# Substitutions at the interface of an antibody Fv with a DNA methylase domain protein

The target is a DNA methylase adenine-specific domain-containing protein.

Target sequence: MKRDFALIKPNAETGEHEVMTITLFDNPTEADMAARAIYGATAYAKESSQYDVQLPAIVKEGTFYNYKMKELRGEDGKLSFVRVGETPAEYIPTPAEQIAELKKRNEELEEVLDQLVLKSLGGA

Starting antibody Fv, numbered sequentially along each chain: VH: QVQLVESGGGVVQPGRSLRLSCAASGFTLSDFNMHWVRQAPGKGLEWVAIIFPNDVLIYYADSVKGRFTISRDNSKNTLHLQMNSLRAEDTAIYYCAREAKFDFQTAQVGVMGVWGQGTTVTVSS VL: QSVLTQPPSVSEAPRQRVTISCSGSSSNFRRSDINWYQQFPGKAPKLLIYYNFFRLSGVSDRFSGSKSGTSASLAISGLQSEDEAYYYCAANGFSGDYVVFGGGTKLTVL

Predicted complex (target, then binder):
């Protein structure tokens, strides 16, 4: 089953690890092969399936960061975008993780309800 | 001048084979991701296959997997699509396409900036 | 895992603005890069917009792309009769295929 991989090229001038594209591969080895074939020997792949990576983006200390972009309208009416900052890409939990968290929360709420009911029955 | 010219289309019976060619000029074919895309009469575009630089990876749409083979001859700067066990639903115009090249990036997967004019394949009795 | 949906046709008067929508059913649509192609009858497709917003060199600034978390749009301002064509959105690295095309939208200039 194919998974999302970011193909990453280190920028020799800035030192930034730029995300060049995101696409699907069967495994990390194929993704790395594709990255090197397209972008050269320094390129590599990083799985991005559970992160909300939005180009333009970088990898910094093993973490995906999305650039904050600001829309500019030029004097001629043309639209352009400038980079104004960066934020970590948000983690995307799996459906199983979401279900597990909801079950845990329900159990906690049931315990609180049980305590409140016992407190009401015991009355002071 | 970057150009792609397809050839090899024709009318064939179901179950037969056909080999399409795409001659590239103005660039080195082996440096780019190359695609085949088809369009059935009166229908939309359907991606068929991709070949990565230096043939390191090859992928197919499920509808053609096991029947079609993408390849290239780098000495002749030519891309090929070998089509076996042809079916009526393979009737289409077949385009070869090269991924776009941008000033600040090399190639991008799936962004097709250069297209040939297509070659027509008709599969009928 | 998602199918790209476009209206089958749109129409508008000359010199007006028209938008062509493209939407996916996948929760991953927000992260997908959308490209737009123009195709005249009997001709090959032509790339207009890549990475949601950027025009290819030589494409008129009357064409613009936009994207939100639920849809993408191609806008054409100052509509001309020469803009009558089919327009396709496409997603890269989306739902298991390397390229997925929308069904296409026929633009008619009234």
């Amino acid at each position: 089953m194919k998974r999302d991989f970011a193909l990453i090229k280190p920028n020799a001038e800035t030192g930034e690890h730029e995300v060049m594209t995101i696409t699907l591969f069967d495994n990390p080895t194929e993704a790395d092969m594709a990255a090197r074939a397209i972008y050269g020997a320094t390129a590599y792949a990083k799985e991005s399936s559970q992160y909300d990576v939005q180009l333009p983006a970088i990898v910094k200390e093993g973490t995906f960061y999305n650039y904050k972009m600001k829309e500019l309208r030029g004097e001629d009416g043309k639209l352009s975008f400038v980079r104004v900052g960066e934020t970590p890409a948000e983690y995307i939990p799996t459906p199983a993780e979401q279900i597990a968290e909801l079950k845990k929360r329900n159990e906690e709420l049931e315990e609180v309800l049980d305590q409140l009911v016992l407190k009401s029955l015991g009355g002071a | 001048q970057v150009q792609l010219v397809e050839s090899g289309g024709g009318v064939v019976q179901p179950g037969r084979s056909l080999r399409l060619s795409c001659a590239a000029s103005g660039f080195t074919l082996s440096d780019f991701n190359m695609h085949w895309v088809r369009q059935a009469p009166g229908k939309g575009l359907e991606w068929v296959a991709i070949i990565f630089p230096n043939d390191v990876l090859i992928y197919y749409a499920d509808s053609v997997k096991g029947r079609f083979t993408i390849s290239r001859d780098n000495s002749k700067n030519t891309l090929h699509l070998q089509m076996n066990s042809l079916r009526a639903e393979d009737t289409a115009i077949y385009y070869c396409a090269r991924e776009a090249k941008f000033d600040f990036q090399t190639a991008q997967v799936g962004v097709m900036g250069v297209w040939g004019q297509g070659t027509t394949v008709t599969v009928s009795s | 895992q998602s199918v790209l949906t476009q209206p089958p046709s749109v129409s508008e008067a000359p010199r007006q603005r028209v938008t062509i929508s493209c939407s996916g059913s996948s929760s991953n649509f927000r992260r997908s890069d959308i490209n737009w192609y123009q195709q005249f009858p009997g001709k090959a497709p032509k790339l207009l917009i890549y990475y949601n917003f950027f025009r290819l060199s030589g494409v008129s600034d009357r064409f613009s792309g936009s994207k939100s978390g639920t849809s993408a749009s191609l806008a054409i301002s100052g509509l001309q009769s020469e803009d009558e064509a089919y327009y396709y959105c496409a997603a890269n690295g989306f739902s298991g295929d390397y390229v997925v095309f929308g069904g296409g939208t026929k633009l008619t200039v009234l």

All structures and effects described here come from computation, and none has been measured in an experiment.

## The light-chain loops and heavy-chain CDR-H2 and CDR-H3

The first mutant changes light-chain Phe94 to Tyr and Gly96 to Val, both in CDR-L3. Phe94 has no stable contact with the target, and Gly96 only grazes target Lys2 and Leu24. The predicted effect relative to the starting design is negative. No reliable pose emerges; the loop may need the flexibility of glycine, but the two substitutions cannot be judged separately.

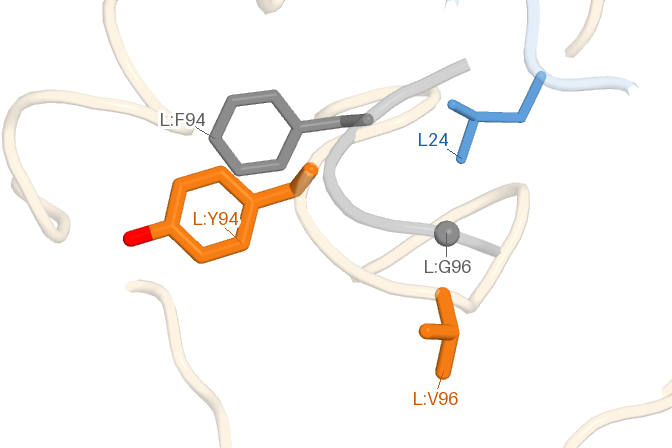
Light-chain Phe94 to Tyr and Gly96 to Val near target Leu24, with old side chains gray, new ones orange and target residues blue. These views use one predicted model apiece and draw its polar contacts as dashes; some don't hold up in repeat predictions, and the text doesn't count them.

Light-chain Tyr98, which rests against target Thr23 and Leu24 and hydrogen bonds to the Leu24 backbone, is changed to Lys. This has a negative predicted effect, and the complex cannot be modelled with confidence. A flexible, charged side chain is probably a poor replacement for a ring lying on this largely nonpolar strand.

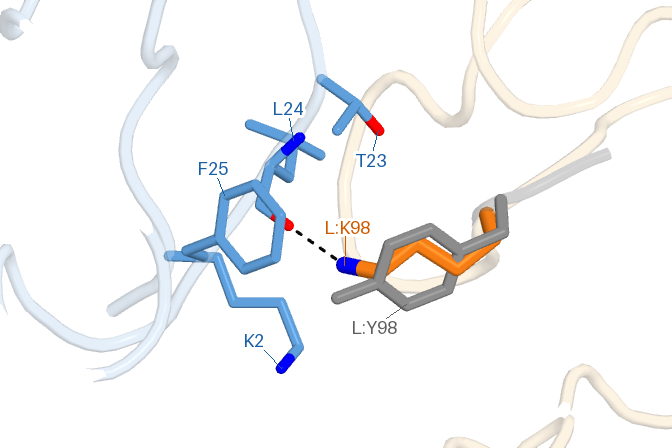
Light-chain Tyr98 to Lys beside target Lys2, Thr23, Leu24 and Phe25.

Heavy-chain Leu57 to Trp is paired with light-chain Arg31 to His. In CDR-H2, Leu57 contacts target Phe25, Glu30 and Ala34; in CDR-L1, Arg31 forms a salt bridge with target Asp4 and lies against Ile92. The predicted effect is strongly negative, and the pose is uncertain. Tryptophan may be too bulky, and histidine too short and weakly charged to keep the salt bridge, so either could be responsible.

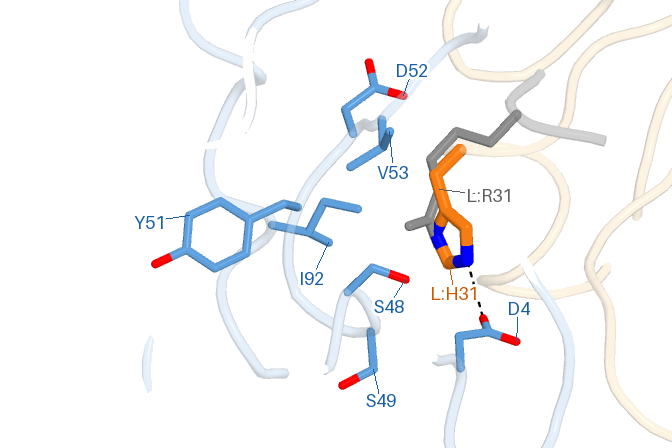
Light-chain Arg31 to His among target residues including Asp4, Asp52 and Ile92.

Changing heavy-chain Lys101 to Glu reverses a charge at a CDR-H3 position with no lasting target contact. The predicted effect is neutral, and the starting design remains the running best. Glutamate also stays clear of the target, which probably explains the tolerance.

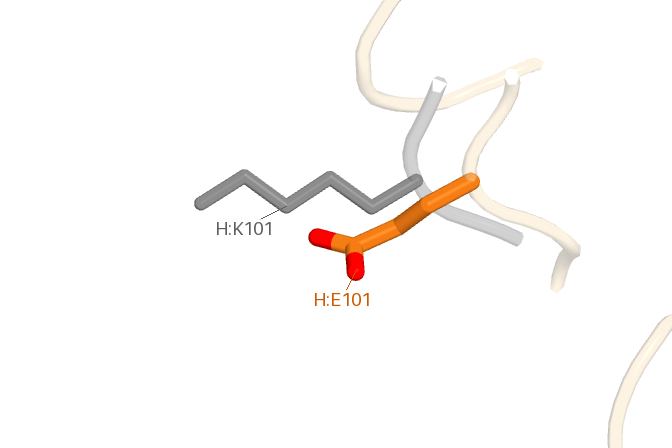
Heavy-chain Lys101 to Glu, with no target residue near enough to draw.

Heavy-chain Phe52 to Arg replaces a CDR-H2 ring seated on target Phe25, Ala34 and Ile38. Here the predicted effect is strongly negative. The mutant has no dependable pose, plausibly because this hydrophobic patch between strand and helix offers nothing to compensate for burying a charge.

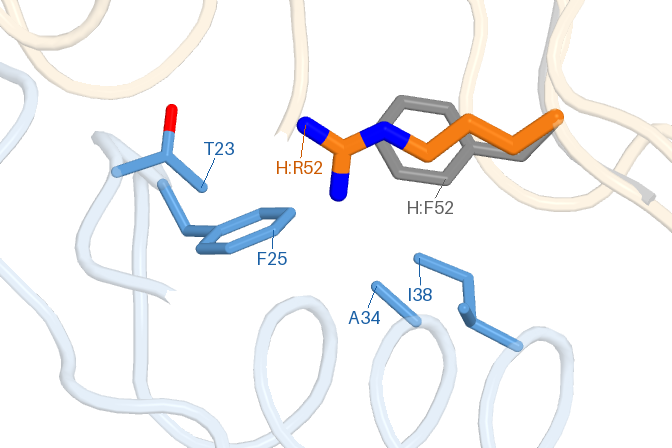
Heavy-chain Phe52 to Arg, overlaid on the earlier pose, with target Thr23, Phe25, Ala34 and Ile38.

Light-chain Tyr98 to Gly removes the side chain that covers target Thr23 and Leu24. The effect is predicted to be negative, with the placement of the antibody left unresolved. Since neither glycine nor lysine stands in for tyrosine, the missing aromatic surface is a likely cause.

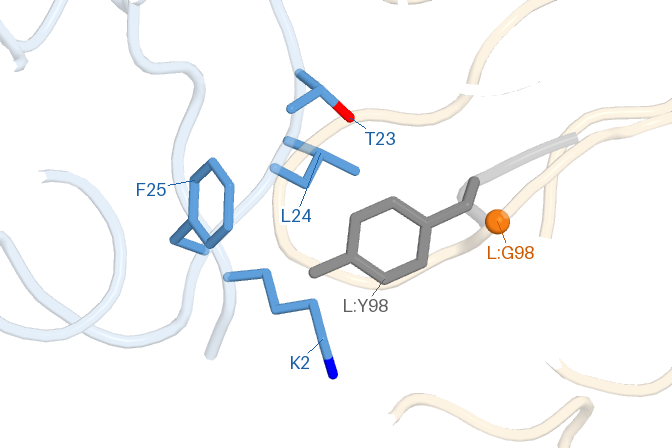
Light-chain Tyr98 to Gly, overlaid on the earlier pose, with target Lys2, Thr23, Leu24 and Phe25.

The next mutant combines heavy-chain Thr106 to Val with light-chain Arg31 to Asn. Thr106 only brushes target Tyr39, while Arg31 engages target Asp4 and Ile92. A strongly negative effect is predicted, without a trustworthy pose. Both mutants lacking the positive charge at light-chain position 31 fare badly, which points to the salt bridge, although each carries a second substitution.

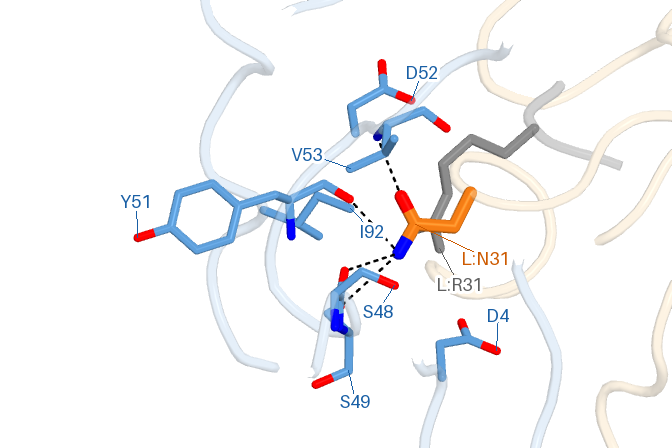
Light-chain Arg31 to Asn among target residues including Asp4, Asp52 and Ile92.

Heavy-chain Leu57 to Tyr alters only the residue that meets target Phe25, Glu30 and Ala34. Its predicted effect is negative. No contacts can be assigned with confidence, but together with the tryptophan mutant, the result suggests that a compact aliphatic side chain fits here better than a large ring.

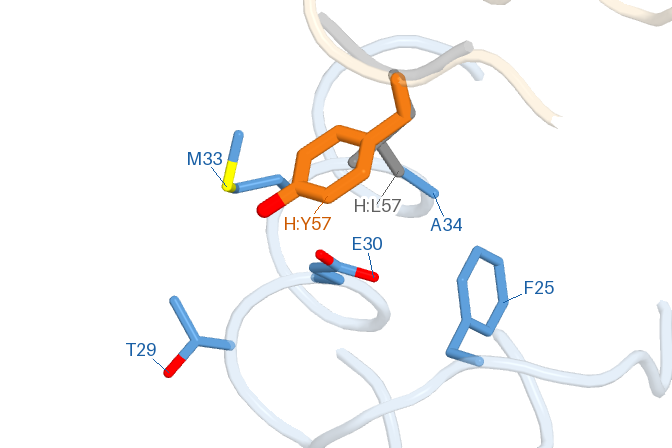
Heavy-chain Leu57 to Tyr, overlaid on the earlier pose, with target Phe25, Thr29, Glu30, Met33 and Ala34.

Heavy-chain Ala107 to Met is made together with light-chain Ile34 to Val. The Ala107 backbone hydrogen bonds to target Tyr39, and Ile34 has no regular partner on the target. The predicted effect is negligible, so neither is kept. In a shifted pose, Met107 merely skims target Thr21 and Tyr39. New contacts may offset the lost bond: heavy-chain Val56 reaches target Met33, and light-chain Phe94 meets target Leu24 and forms a backbone hydrogen bond with Lys2.

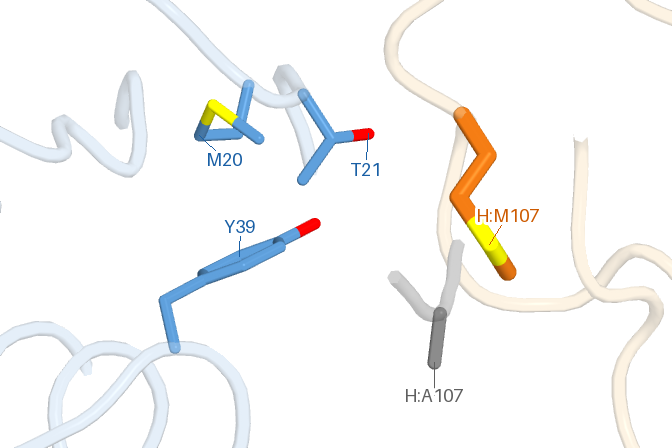
Heavy-chain Ala107 to Met near target Met20, Thr21 and Tyr39, with the old binder overlaid on the new pose.

## CDR-L3 and the base of CDR-H3

Light-chain Tyr98 to Phe takes the hydroxyl from the residue that lies on target Thr23 and Leu24 and bonds to the Leu24 backbone. The prediction is essentially unchanged, and tyrosine stays. Phe98 gives up the hydrogen bond and settles against target Phe25, while heavy-chain Leu57 gains target Met33. Across the three replacements at this position, the ring appears to matter more than the hydroxyl.

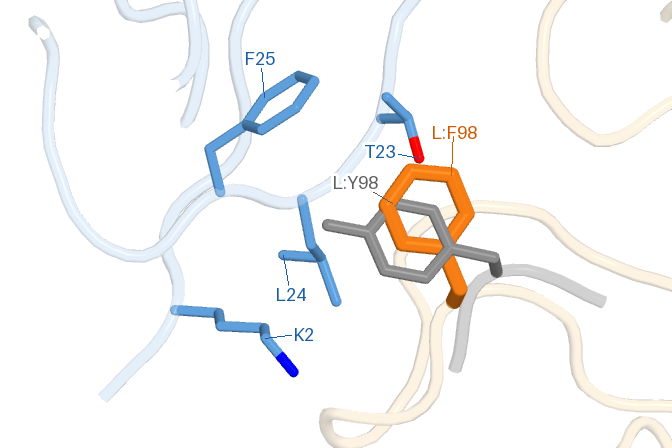
Light-chain Tyr98 to Phe beside target Lys2, Thr23, Leu24 and Phe25.

Light-chain Asp97 to Gly affects the neighbouring residue, which has only marginal contact with target Leu24. The predicted effect is positive, making this mutant the running best. Gly97 holds no contact of its own, but the pose shifts. Heavy-chain Val56 and Leu57 gain target Ile38, and heavy-chain Phe104 gains target Pro56. Meanwhile heavy-chain Phe52 leaves target Phe25 and Ala34, and heavy-chain Leu57 leaves target Glu30. The benefit seems indirect, perhaps because removing a charge or loosening the loop lets the antibody sit differently.

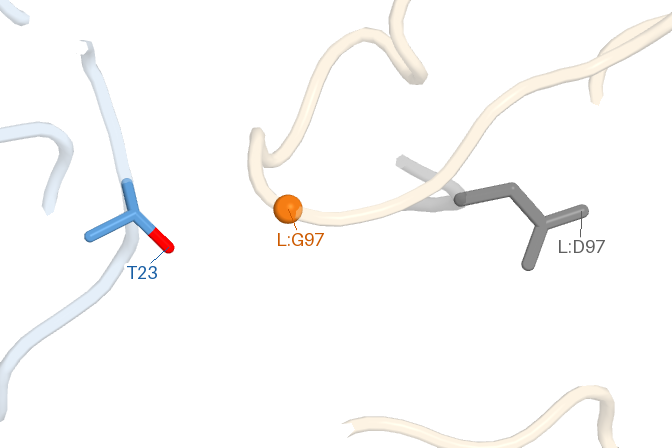
Light-chain Asp97 to Gly near target Thr23, with the old binder overlaid on the new pose.

On this background, heavy-chain Val111 to Glu is combined with light-chain Gly93 to Arg. Neither original residue consistently touches the target. The predicted effect is strongly positive, and both substitutions join Gly97 in the running best. The pose moves again, with Arg93 lying against target Ile22 and Leu55, presumably through the aliphatic part of its side chain. Heavy-chain Phe102 gains target Pro56 and Tyr67, and heavy-chain Phe52 gains target Thr21, while heavy-chain Phe104 loses target Pro56 and Met69. Arg93 may fill space that glycine left empty. Glu111 makes no persistent target contact but could influence loop shape, so the gain belongs to the pair.

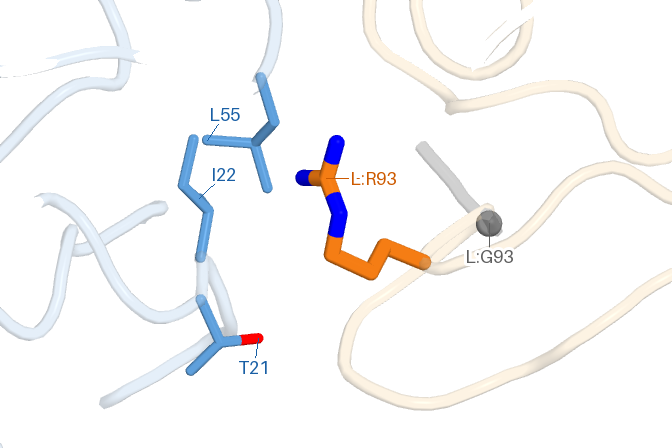
Light-chain Gly93 to Arg with target Thr21, Ile22 and Leu55.

## CDR-L1 and CDR-H2 at target Asp4 and Ile38

Light-chain Arg31, still paired with target Asp4 in the running best, is changed to Lys. The predicted effect is neutral, and arginine is retained. Lys31 preserves the salt bridge and adds a hydrogen bond to the backbone of target Ser49. Set beside the histidine and asparagine mutants, this suggests that the position needs a long, positively charged side chain of either kind.

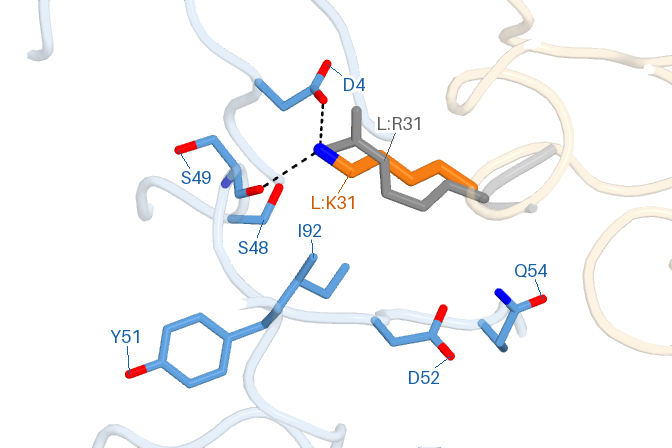
Light-chain Arg31 to Lys among target residues including Asp4, Ser49 and Ile92.

Heavy-chain Pro53 to Glu replaces a CDR-H2 residue that leans on target Ile38. Little or no effect is predicted, so proline stays. Glu53 keeps the contact, while heavy-chain Phe52 loses its own with target Ile38. Heavy-chain Asn54 moves its hydrogen bond from the backbone of target Ala37 to that of Ile38, and light-chain Lys67 bonds to target Gln54. The site may be exposed enough for glutamate to pack while its charge remains in water.

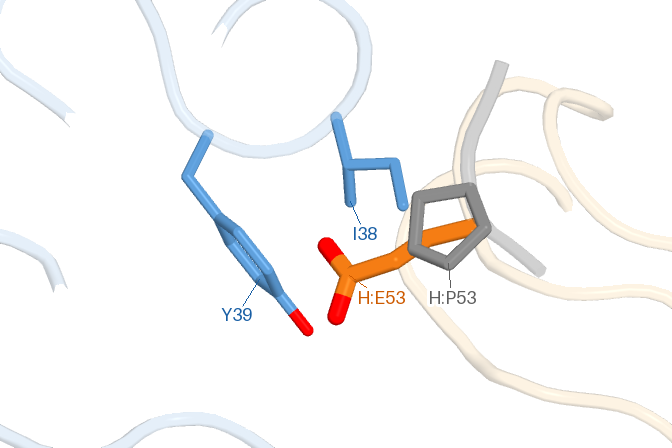
Heavy-chain Pro53 to Glu beside target Ile38 and Tyr39.

## CDR-H3 and the surface around target Tyr67

Heavy-chain Phe102 to Leu and Phe104 to Lys are made together. Phe102 covers target Pro56 and Tyr67; Phe104 contacts target Glu18, Ile58 and Tyr67, and its backbone hydrogen bonds to Tyr67. For this pair the predicted effect is strongly negative. Leu102 comes away from the target and Lys104 only grazes target Met20. The pose shifts, returning heavy-chain Phe52 to target Phe25 and Ala34. The two rings probably anchor CDR-H3 on this mostly hydrophobic surface.

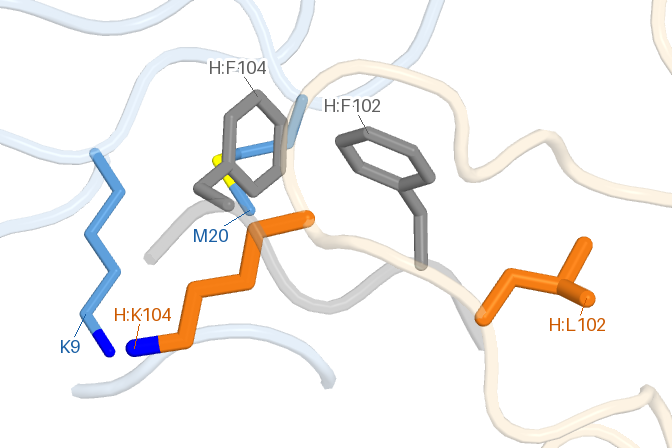
Heavy-chain Phe102 to Leu and Phe104 to Lys with target Lys9 and Met20, the old binder overlaid on the new pose.

Heavy-chain Ala107 to Leu is accompanied by light-chain Leu56 to Pro. Ala107 now touches target Met69, whereas Leu56, in CDR-L2, has no stable contact. The predicted effect is about neutral, and neither is carried forward. Leu107 spreads over target Tyr67, Met69, Phe81, Val82 and Arg83, and the new proline stays off the target. However, heavy-chain Phe102 loses target Tyr67, and heavy-chain Phe104 trades target Ile58 for Pro56. Packing therefore seems to be redistributed without a net gain.

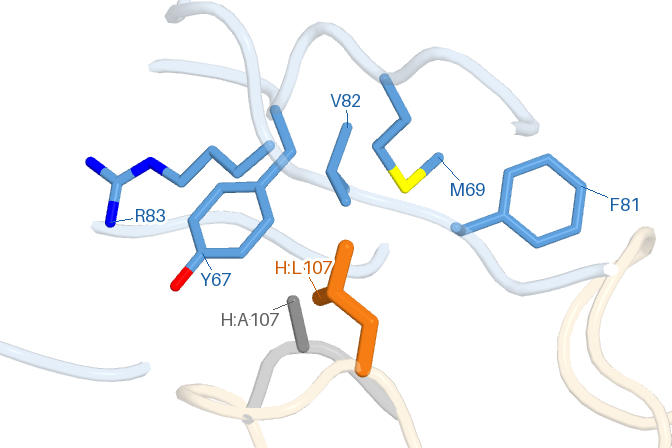
Heavy-chain Ala107 to Leu with target Tyr67, Met69, Phe81, Val82 and Arg83.

Heavy-chain Phe102 to Leu is also made alone, replacing the ring on target Pro56 and Tyr67. A negative effect is predicted. Leu102 keeps only Pro56, and heavy-chain Phe104 slips from target Ile58 and Tyr67 onto Met20. Heavy-chain Gln105 loses its hydrogen bond to target Glu13, and a new salt bridge from light-chain Arg30 to target Glu90 does not compensate. The ring likely helps to position the rest of the loop. The larger loss in the double mutant implies that Phe104 to Lys adds a cost of its own.

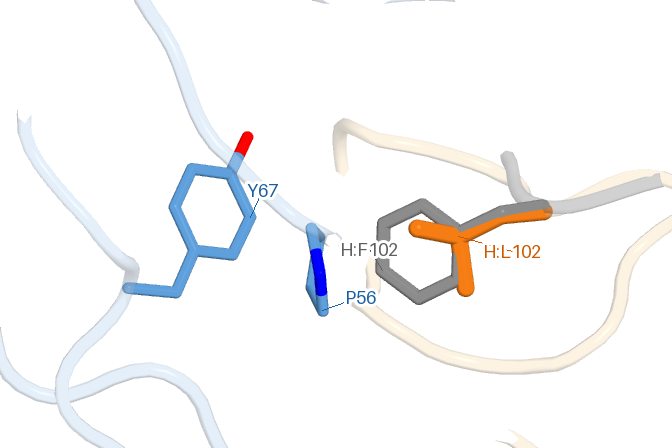
Heavy-chain Phe102 to Leu with target Pro56 and Tyr67.

## The interface as a whole

The best design overall carries light-chain Asp97 to Gly, light-chain Gly93 to Arg and heavy-chain Val111 to Glu. Their combined predicted effect relative to the start is strongly positive, and the interface is modelled with confidence.

Final sequence: VH: QVQLVESGGGVVQPGRSLRLSCAASGFTLSDFNMHWVRQAPGKGLEWVAIIFPNDVLIYYADSVKGRFTISRDNSKNTLHLQMNSLRAEDTAIYYCAREAKFDFQTAQVGEMGVWGQGTTVTVSS VL: QSVLTQPPSVSEAPRQRVTISCSGSSSNFRRSDINWYQQFPGKAPKLLIYYNFFRLSGVSDRFSGSKSGTSASLAISGLQSEDEAYYYCAANRFSGGYVVFGGGTKLTVL

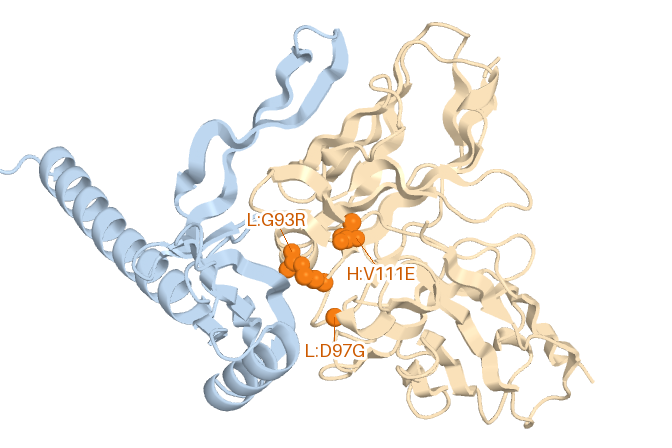
The final complex, with the target pale blue, the binder pale orange and side chains that differ from the start as orange spheres.

The predictions favor a binder that covers two largely hydrophobic regions. On target Pro56, Ile58 and Tyr67, they favor aromatic rings at heavy-chain positions 102 and 104. Light-chain Tyr51, Phe53 and Phe54 extend this cover across target Leu55, Met69 and Phe81, although no mutant tests them. Around target Phe25 and Ile38, they favor heavy-chain Phe52 and a compact aliphatic residue at position 57, supported by Val56.

At light-chain position 31, arginine or lysine suits target Asp4. In CDR-L3, the preferred combination is glycine at 97 and an arginine at 93 that reaches target Ile22 and Leu55, the latter tested only alongside heavy-chain Glu111. An aromatic residue at light-chain position 98 is favored in the starting pose, though it is not among the final contacts.

The predictions argue against putting positive charges in place of the contacting rings, shrinking heavy-chain Phe102, placing a large ring at heavy-chain position 57 and, less certainly, removing the charge at light-chain position 31. Extra bulk at heavy-chain position 107 brings no predicted advantage in the mutants tried, even when it touches more of the target.